Redesigning a minibinder against a DUF4442 domain-containing protein

The binder covers a stretch of beta sheet and its adjoining loops on a DUF4442 domain-containing protein from Flavobacteriales. It is a mixed surface, with leucines and alanines lying among histidines, glutamines and several acidic side chains. The binder is a 66-residue minibinder that meets it mainly through its third, fourth and fifth strands. All structures and binding outcomes here are computed predictions, and none comes from an assay.

Target sequence: MNAWVAQRADKALQEARAGNPKALDRLMRVALPFNRPHRIGIIEVNEEAVKVSLPERRSNRNHLGGMHACAIATALEFSSGASVLIELGMRDYRIIMSRIEVDYLAKPQGNCTATSKRNTPEVQGLSDVLQKEGVARVQLSAALHDARGEHCAQALVHWHLKVWGNRG

Starting binder: DDDYPDAVRVRFKHKGKIYEVDIPVKDGLRKLLSSSFSNDKITLSYIDKDGRFRVVQVPAEELLKN

On the binder's third strand, Lys31 forms a salt bridge with target Glu122, while Ser36 and Ser38 hydrogen bond to target His151 and the backbone of target Gly149, respectively. Binder Asn39, in the following loop, meets the target loop from Arg148 to Glu150. On the fourth strand, Lys41 pairs with target Glu150, Thr43 hydrogen bonds to target His151, and Ser45 rests against target Gln154. The fifth strand lays Phe53, Val55 and Gln57 across the patch around target Leu156, Gln154 and Leu105.

The first trial, S36E, is predicted to be beneficial. Serine hydrogen bonds only to target His151, whereas the longer glutamate bonds to both His145 and His151 and lies against their rings. A carboxylate is a good acceptor for histidine, and bridging the pair probably outweighs the contacts that binder Ser38 and Asn39 lose with target Gly149. This variant becomes the current lead.

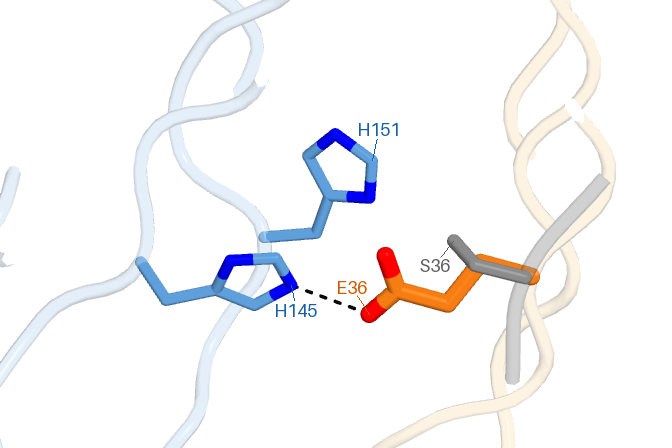
S36E beside target His145 and His151, with the old side chain in gray, the new one in orange and target residues in blue. In every panel, a dashed line is a polar contact in that particular model; the description keeps to bonds found in a majority of the models.

With N39R, predicted binding is essentially unchanged. Arginine keeps the asparagine's hydrogen bond to the backbone of target Arg148, covers more of that loop, and replaces a hydrogen bond to target Glu150 with a salt bridge. It also brings its positive charge close to that of Arg148, which may cancel the gain. The mutation is not kept.

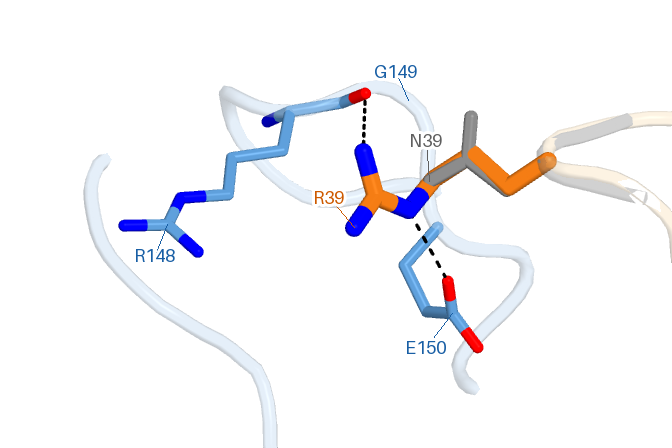
N39R with target Arg148, Gly149 and Glu150.

The pair S38H+S45A is computed to be unfavorable. Binder Ser38 only grazes the target, while histidine settles against target Gly149 and hydrogen bonds to its backbone. Binder Ala45 touches target Gln154 as the serine does, and binder Leu33 gains contact with target Ser141. These contacts do not explain the decline, and the current lead stands.

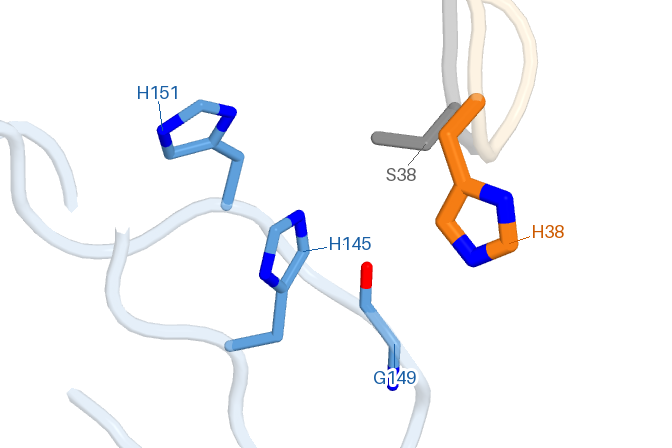
S38H with target His145, Gly149 and His151.

Next comes K31Y+F53L, and predicted binding is greatly reduced. The variant cannot be placed reliably on the target, so only the old contacts offer clues. Tyrosine cannot reproduce the salt bridge from binder Lys31 to target Glu122, and leucine lacks the broad ring that binder Phe53 spreads over target Glu101, Gln154, Ala155 and Leu156. Either loss, or both, could be responsible.

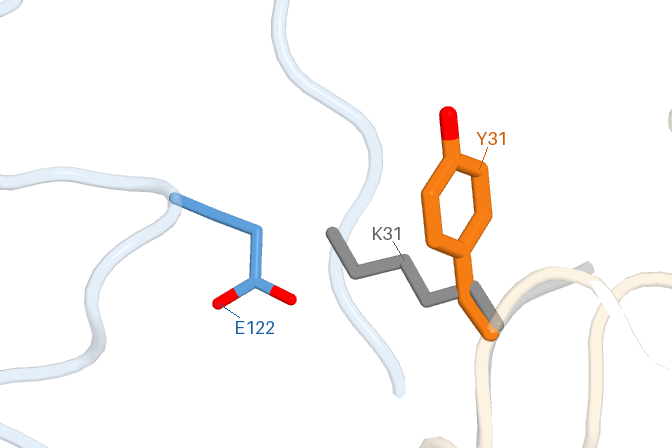
K31Y near target Glu122, with the variant overlaid on the earlier design's pose.

S34W+N39R is predicted to be beneficial. On the binder's third strand, Ser34 hardly reaches target Ser141 and Gln154, but tryptophan covers both, along with Thr115, Lys117, Ala142 and Ala143. Binder Arg39 repeats its earlier loop contacts, and binder Leu33 now meets target Leu156. Since N39R alone is neutral in the same background, the gain probably comes from the indole filling space above the target's small side chains. Both mutations enter the current lead.

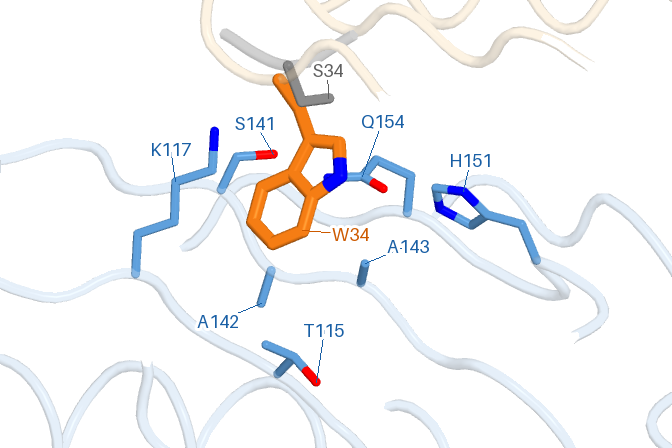
S34W with target Thr115, Lys117, Ser141, Ala142, Ala143, His151 and Gln154.

E36L+I47Y is computed to be strongly unfavorable. No dependable binding arrangement emerges. Leucine cannot make the hydrogen bonds that binder Glu36 offers target His145 and His151, and tyrosine adds bulk on the fourth strand, where binder Ile47 just brushes target Gln139 and Leu156. This trial cannot separate the two effects.

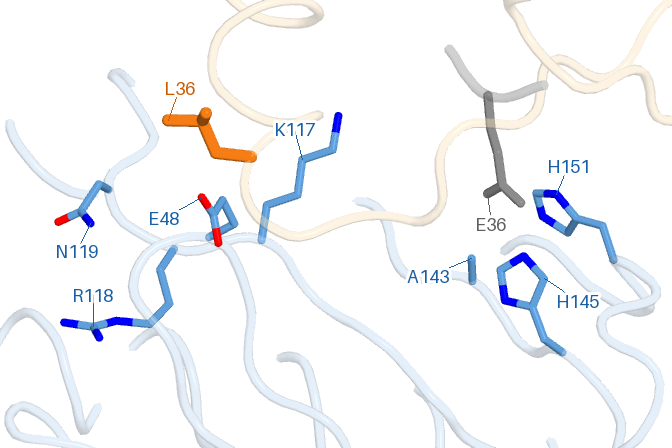
E36L overlaid on the earlier design's pose, with target residues including Lys117, Ala143, His145 and His151.

The substitution W34Y is predicted to be neutral. Tyrosine retains the contacts with target Lys117, Ser141, Ala143 and Gln154 but gives up Thr115 and Ala142, and binder Lys31 and Ser45 also lose some packing. A smaller aromatic ring apparently covers enough of this patch. Tryptophan stays in the current lead.

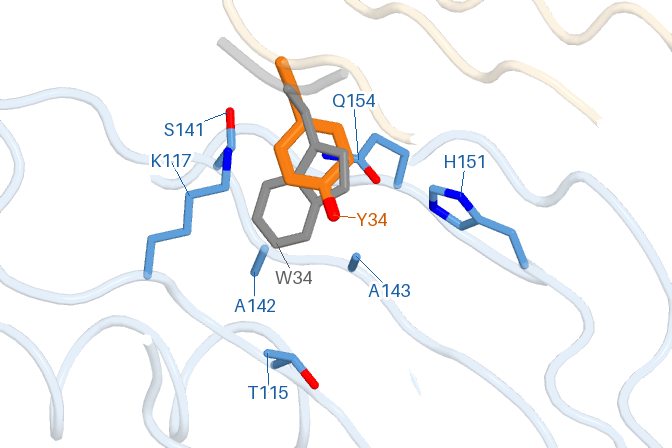
W34Y among target residues including Lys117, Ser141, Ala143 and Gln154.

Predicted binding is sharply reduced by E36T+K41H. Threonine loses the glutamate's hydrogen bonds to the target histidines and scarcely reaches His151. Binder His41, shorter than lysine and mostly uncharged, makes only glancing contact with target Glu150 in place of a salt bridge. Binder Arg39 also loses its bond to the backbone of target Arg148, so several polar links fail together.

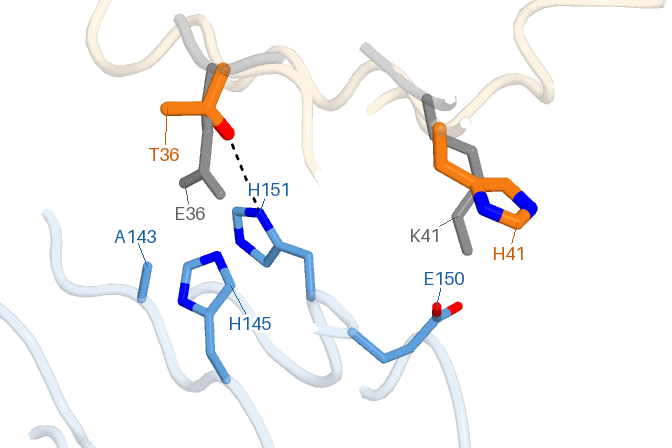
E36T+K41H with target Ala143, His145, Glu150 and His151.

Taken alone, E36T is predicted to be strongly deleterious. The bonds to target His145 and His151 vanish again, and a recovered hydrogen bond from binder Ser38 to the backbone of target Gly149 does not compensate. The glutamate's reach and carboxylate therefore seem central to this interface. Because this mutation suffices for a large loss, the separate cost of K41H remains unknown.

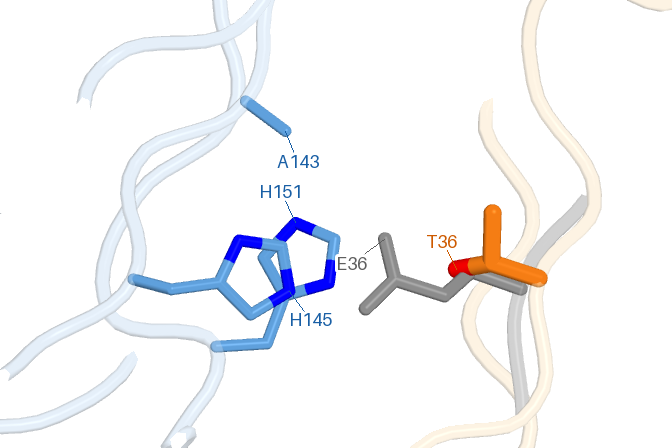
E36T with target Ala143, His145 and His151.

The combination E36I+Q57R is computed to be highly unfavorable. Isoleucine touches target His151 but cannot hydrogen bond to either histidine. Binder Arg57 keeps the glutamine's contacts and adds a salt bridge to target Glu150 and a bond to the backbone of target Leu105, while contacts shift along the binder's third strand. Given the E36T result, removal of binder Glu36 is the likelier cause.

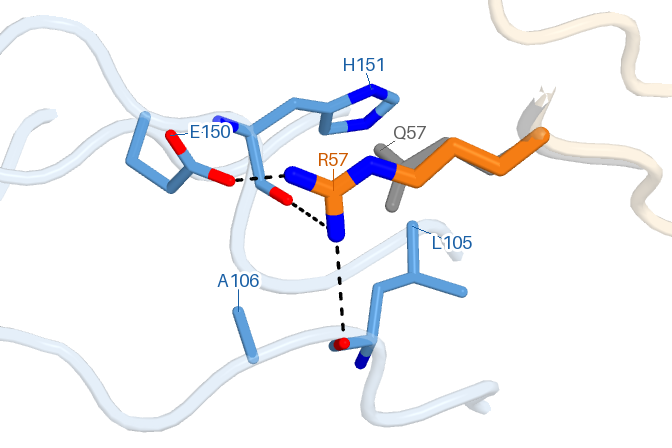
Q57R with target Leu105, Ala106, Glu150 and His151.

With S38H+I47F, predicted binding is greatly reduced. Binder His38 again engages target Gly149, and Phe47 presses against target Gln139 and Leu156, which isoleucine only skims. Meanwhile binder Leu33 loses its contact with Leu156, perhaps displaced by the ring. Both S38H variants fare poorly, as do both with an aromatic residue at binder position 47, but neither change has been isolated.

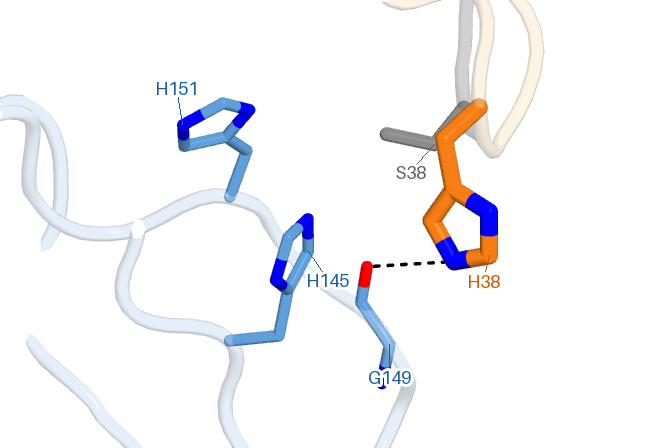
S38H beside target His145, Gly149 and His151.

W34F+R39N is predicted to be deleterious. Phenylalanine contacts target Ser141, Ala143, His151 and Gln154 but misses Thr115 and Ala142, as well as Lys117, which both tryptophan and tyrosine reach. Binder Asn39 keeps only the bond to the backbone of target Arg148, and binder Lys31 and Ser45 lose some packing. The earlier neutrality of N39R points toward the smaller ring, although asparagine here also lacks its former contacts with target Glu150.

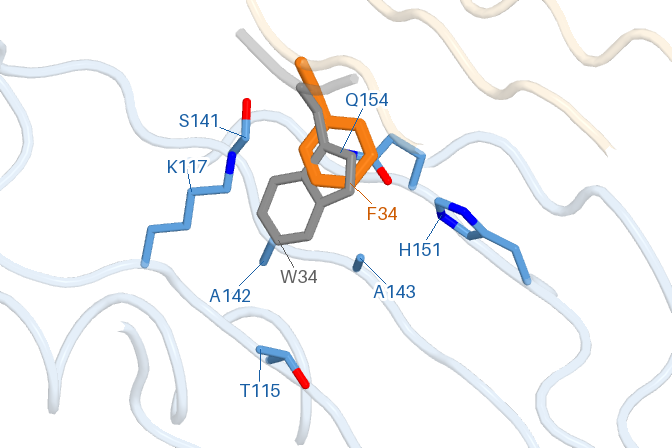
W34F among target residues including Lys117, Ser141, Ala143, His151 and Gln154.

On the binder's fifth strand, V55M is computed to be unfavorable. Methionine touches the same target residues as valine, namely Asp103, Leu105 and Gln154, but nearby binder Gln57 loses its hold on target Leu105 and the His151 backbone. The longer, more flexible side chain may disturb its neighbor while adding nothing of its own.

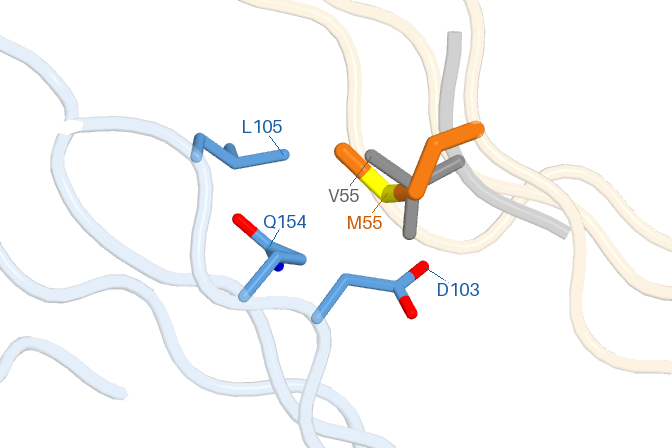
V55M with target Asp103, Leu105 and Gln154.

S35N+V55H leaves predicted binding about unchanged. Binder position 35 has no lasting contact with the target as either residue. Binder His55 preserves the valine's contacts and adds a hydrogen bond to target Asp103, and binder Ile47 gains contact with target Leu156. These gains may offset the bond that binder Gln57 loses to the backbone of target His151. Neither mutation is carried forward.

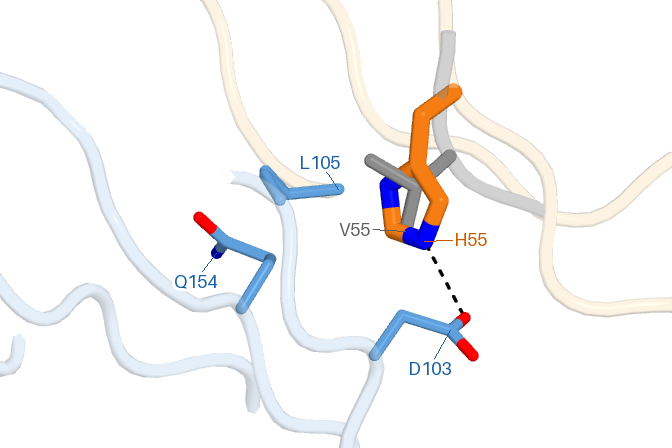
V55H with target Asp103, Leu105 and Gln154.

For L33F+R39E, predicted binding is reduced. Phenylalanine extends the leucine's contact with target Leu156 to Glu122, Gln139 and Ser141. Binder Glu39, however, loses the bond to the backbone of target Arg148 and puts a negative charge beside target Glu150, where arginine forms a salt bridge. That repulsion is a plausible cause, though a cost from the phenylalanine cannot be excluded.

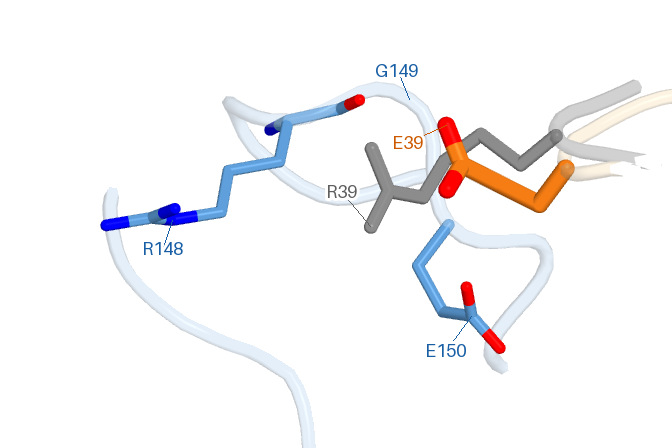
R39E with target Arg148, Gly149 and Glu150.

I47L+Q57R is computed to be favorable. Leucine, like isoleucine, makes only marginal contact with target Gln139 and Leu156. Arginine preserves the glutamine's contact with target Leu105 and its bond to the His151 backbone, and adds a salt bridge to target Glu150. Binder Lys31 and Trp34 shed some packing. The new charge pair, this time with binder Glu36 intact, is the most visible explanation, but the leucine may contribute too. Both mutations join the current lead.

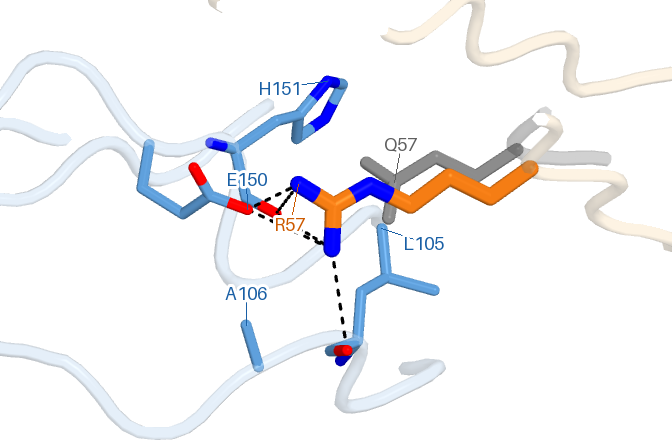
Q57R beside target Leu105, Ala106, Glu150 and His151.

D50N is predicted to be neutral. This binder loop position makes no persistent contact with the target as aspartate or asparagine, which probably explains why removing its charge matters little. The current lead is retained.

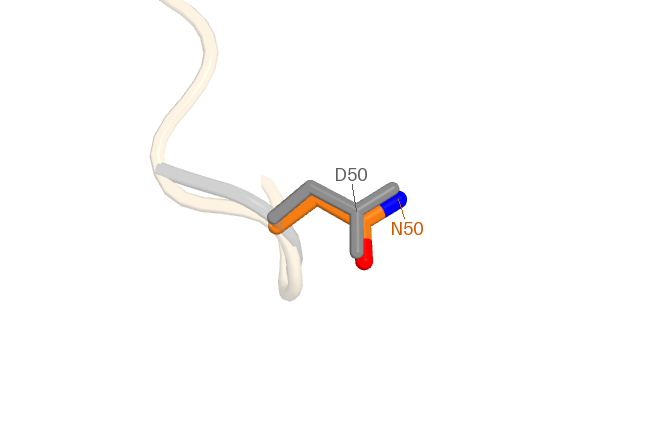
D50N, with no target residue near enough to be drawn.

With K13E+D27G, predicted binding is effectively unchanged. Lys13 lies on the binder's first strand and Asp27 in one of its loops, and neither position engages the target before or after mutation. The pair is not adopted.

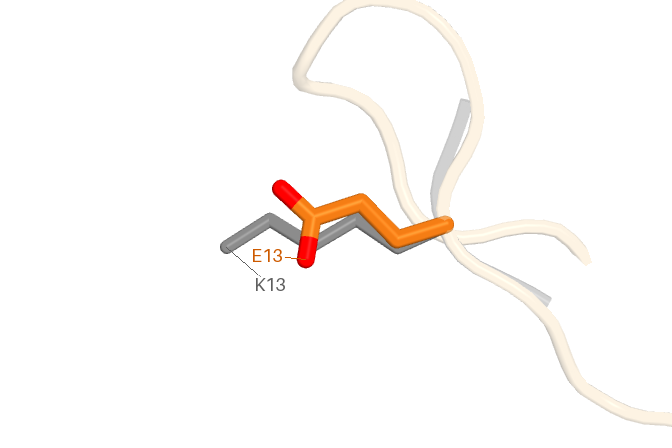
K13E, with no target residue within drawing range.

The best design overall carries S34W+S36E+N39R+I47L+Q57R. Its predicted binding is greatly improved over the start, and its interface is modelled with confidence.

Final binder: DDDYPDAVRVRFKHKGKIYEVDIPVKDGLRKLLWSEFSRDKITLSYLDKDGRFRVVRVPAEELLKN

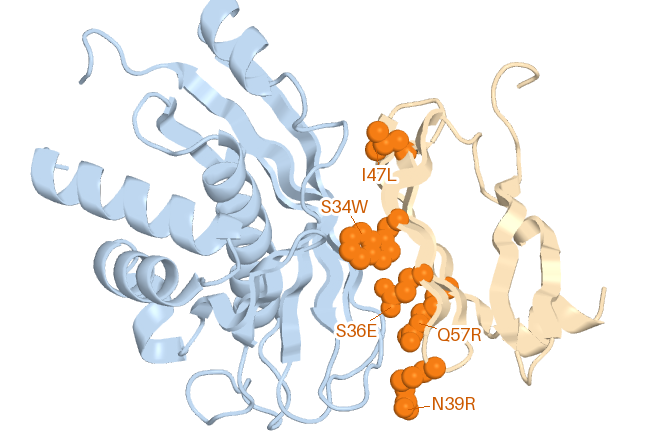
The whole final complex, with the target in pale blue, the binder in pale orange and the side chains that differ from the start as orange spheres.

Against this target, the predictions most clearly favor a glutamate at binder position 36, bridging target His145 and His151, and a large aromatic residue at position 34, tryptophan or tyrosine, over target Lys117, Ser141, Ala143 and Gln154. They also favor designs with positive charge around target Glu150, supplied by binder Lys41, Arg57 and Arg39, although the last is neutral on its own. Binder Phe53 and Val55 cover the patch around target Leu105, Gln154 and Leu156, with histidine tolerated at 55, and binder Lys31 pairs with target Glu122. Lys31, Lys41 and Phe53 look worth keeping, though the evidence comes only from paired mutations.

The predictions argue against threonine at binder position 36 and methionine at 55. Less certainly, because each comes with a second mutation, they disfavor aliphatic residues at 36, phenylalanine at 34, histidine at 38, an acid at 39 and aromatic rings at 47. The changes tried away from the interface make little difference, and added contacts elsewhere do not rescue any variant that gives up the glutamate's hold on the target's histidine pair.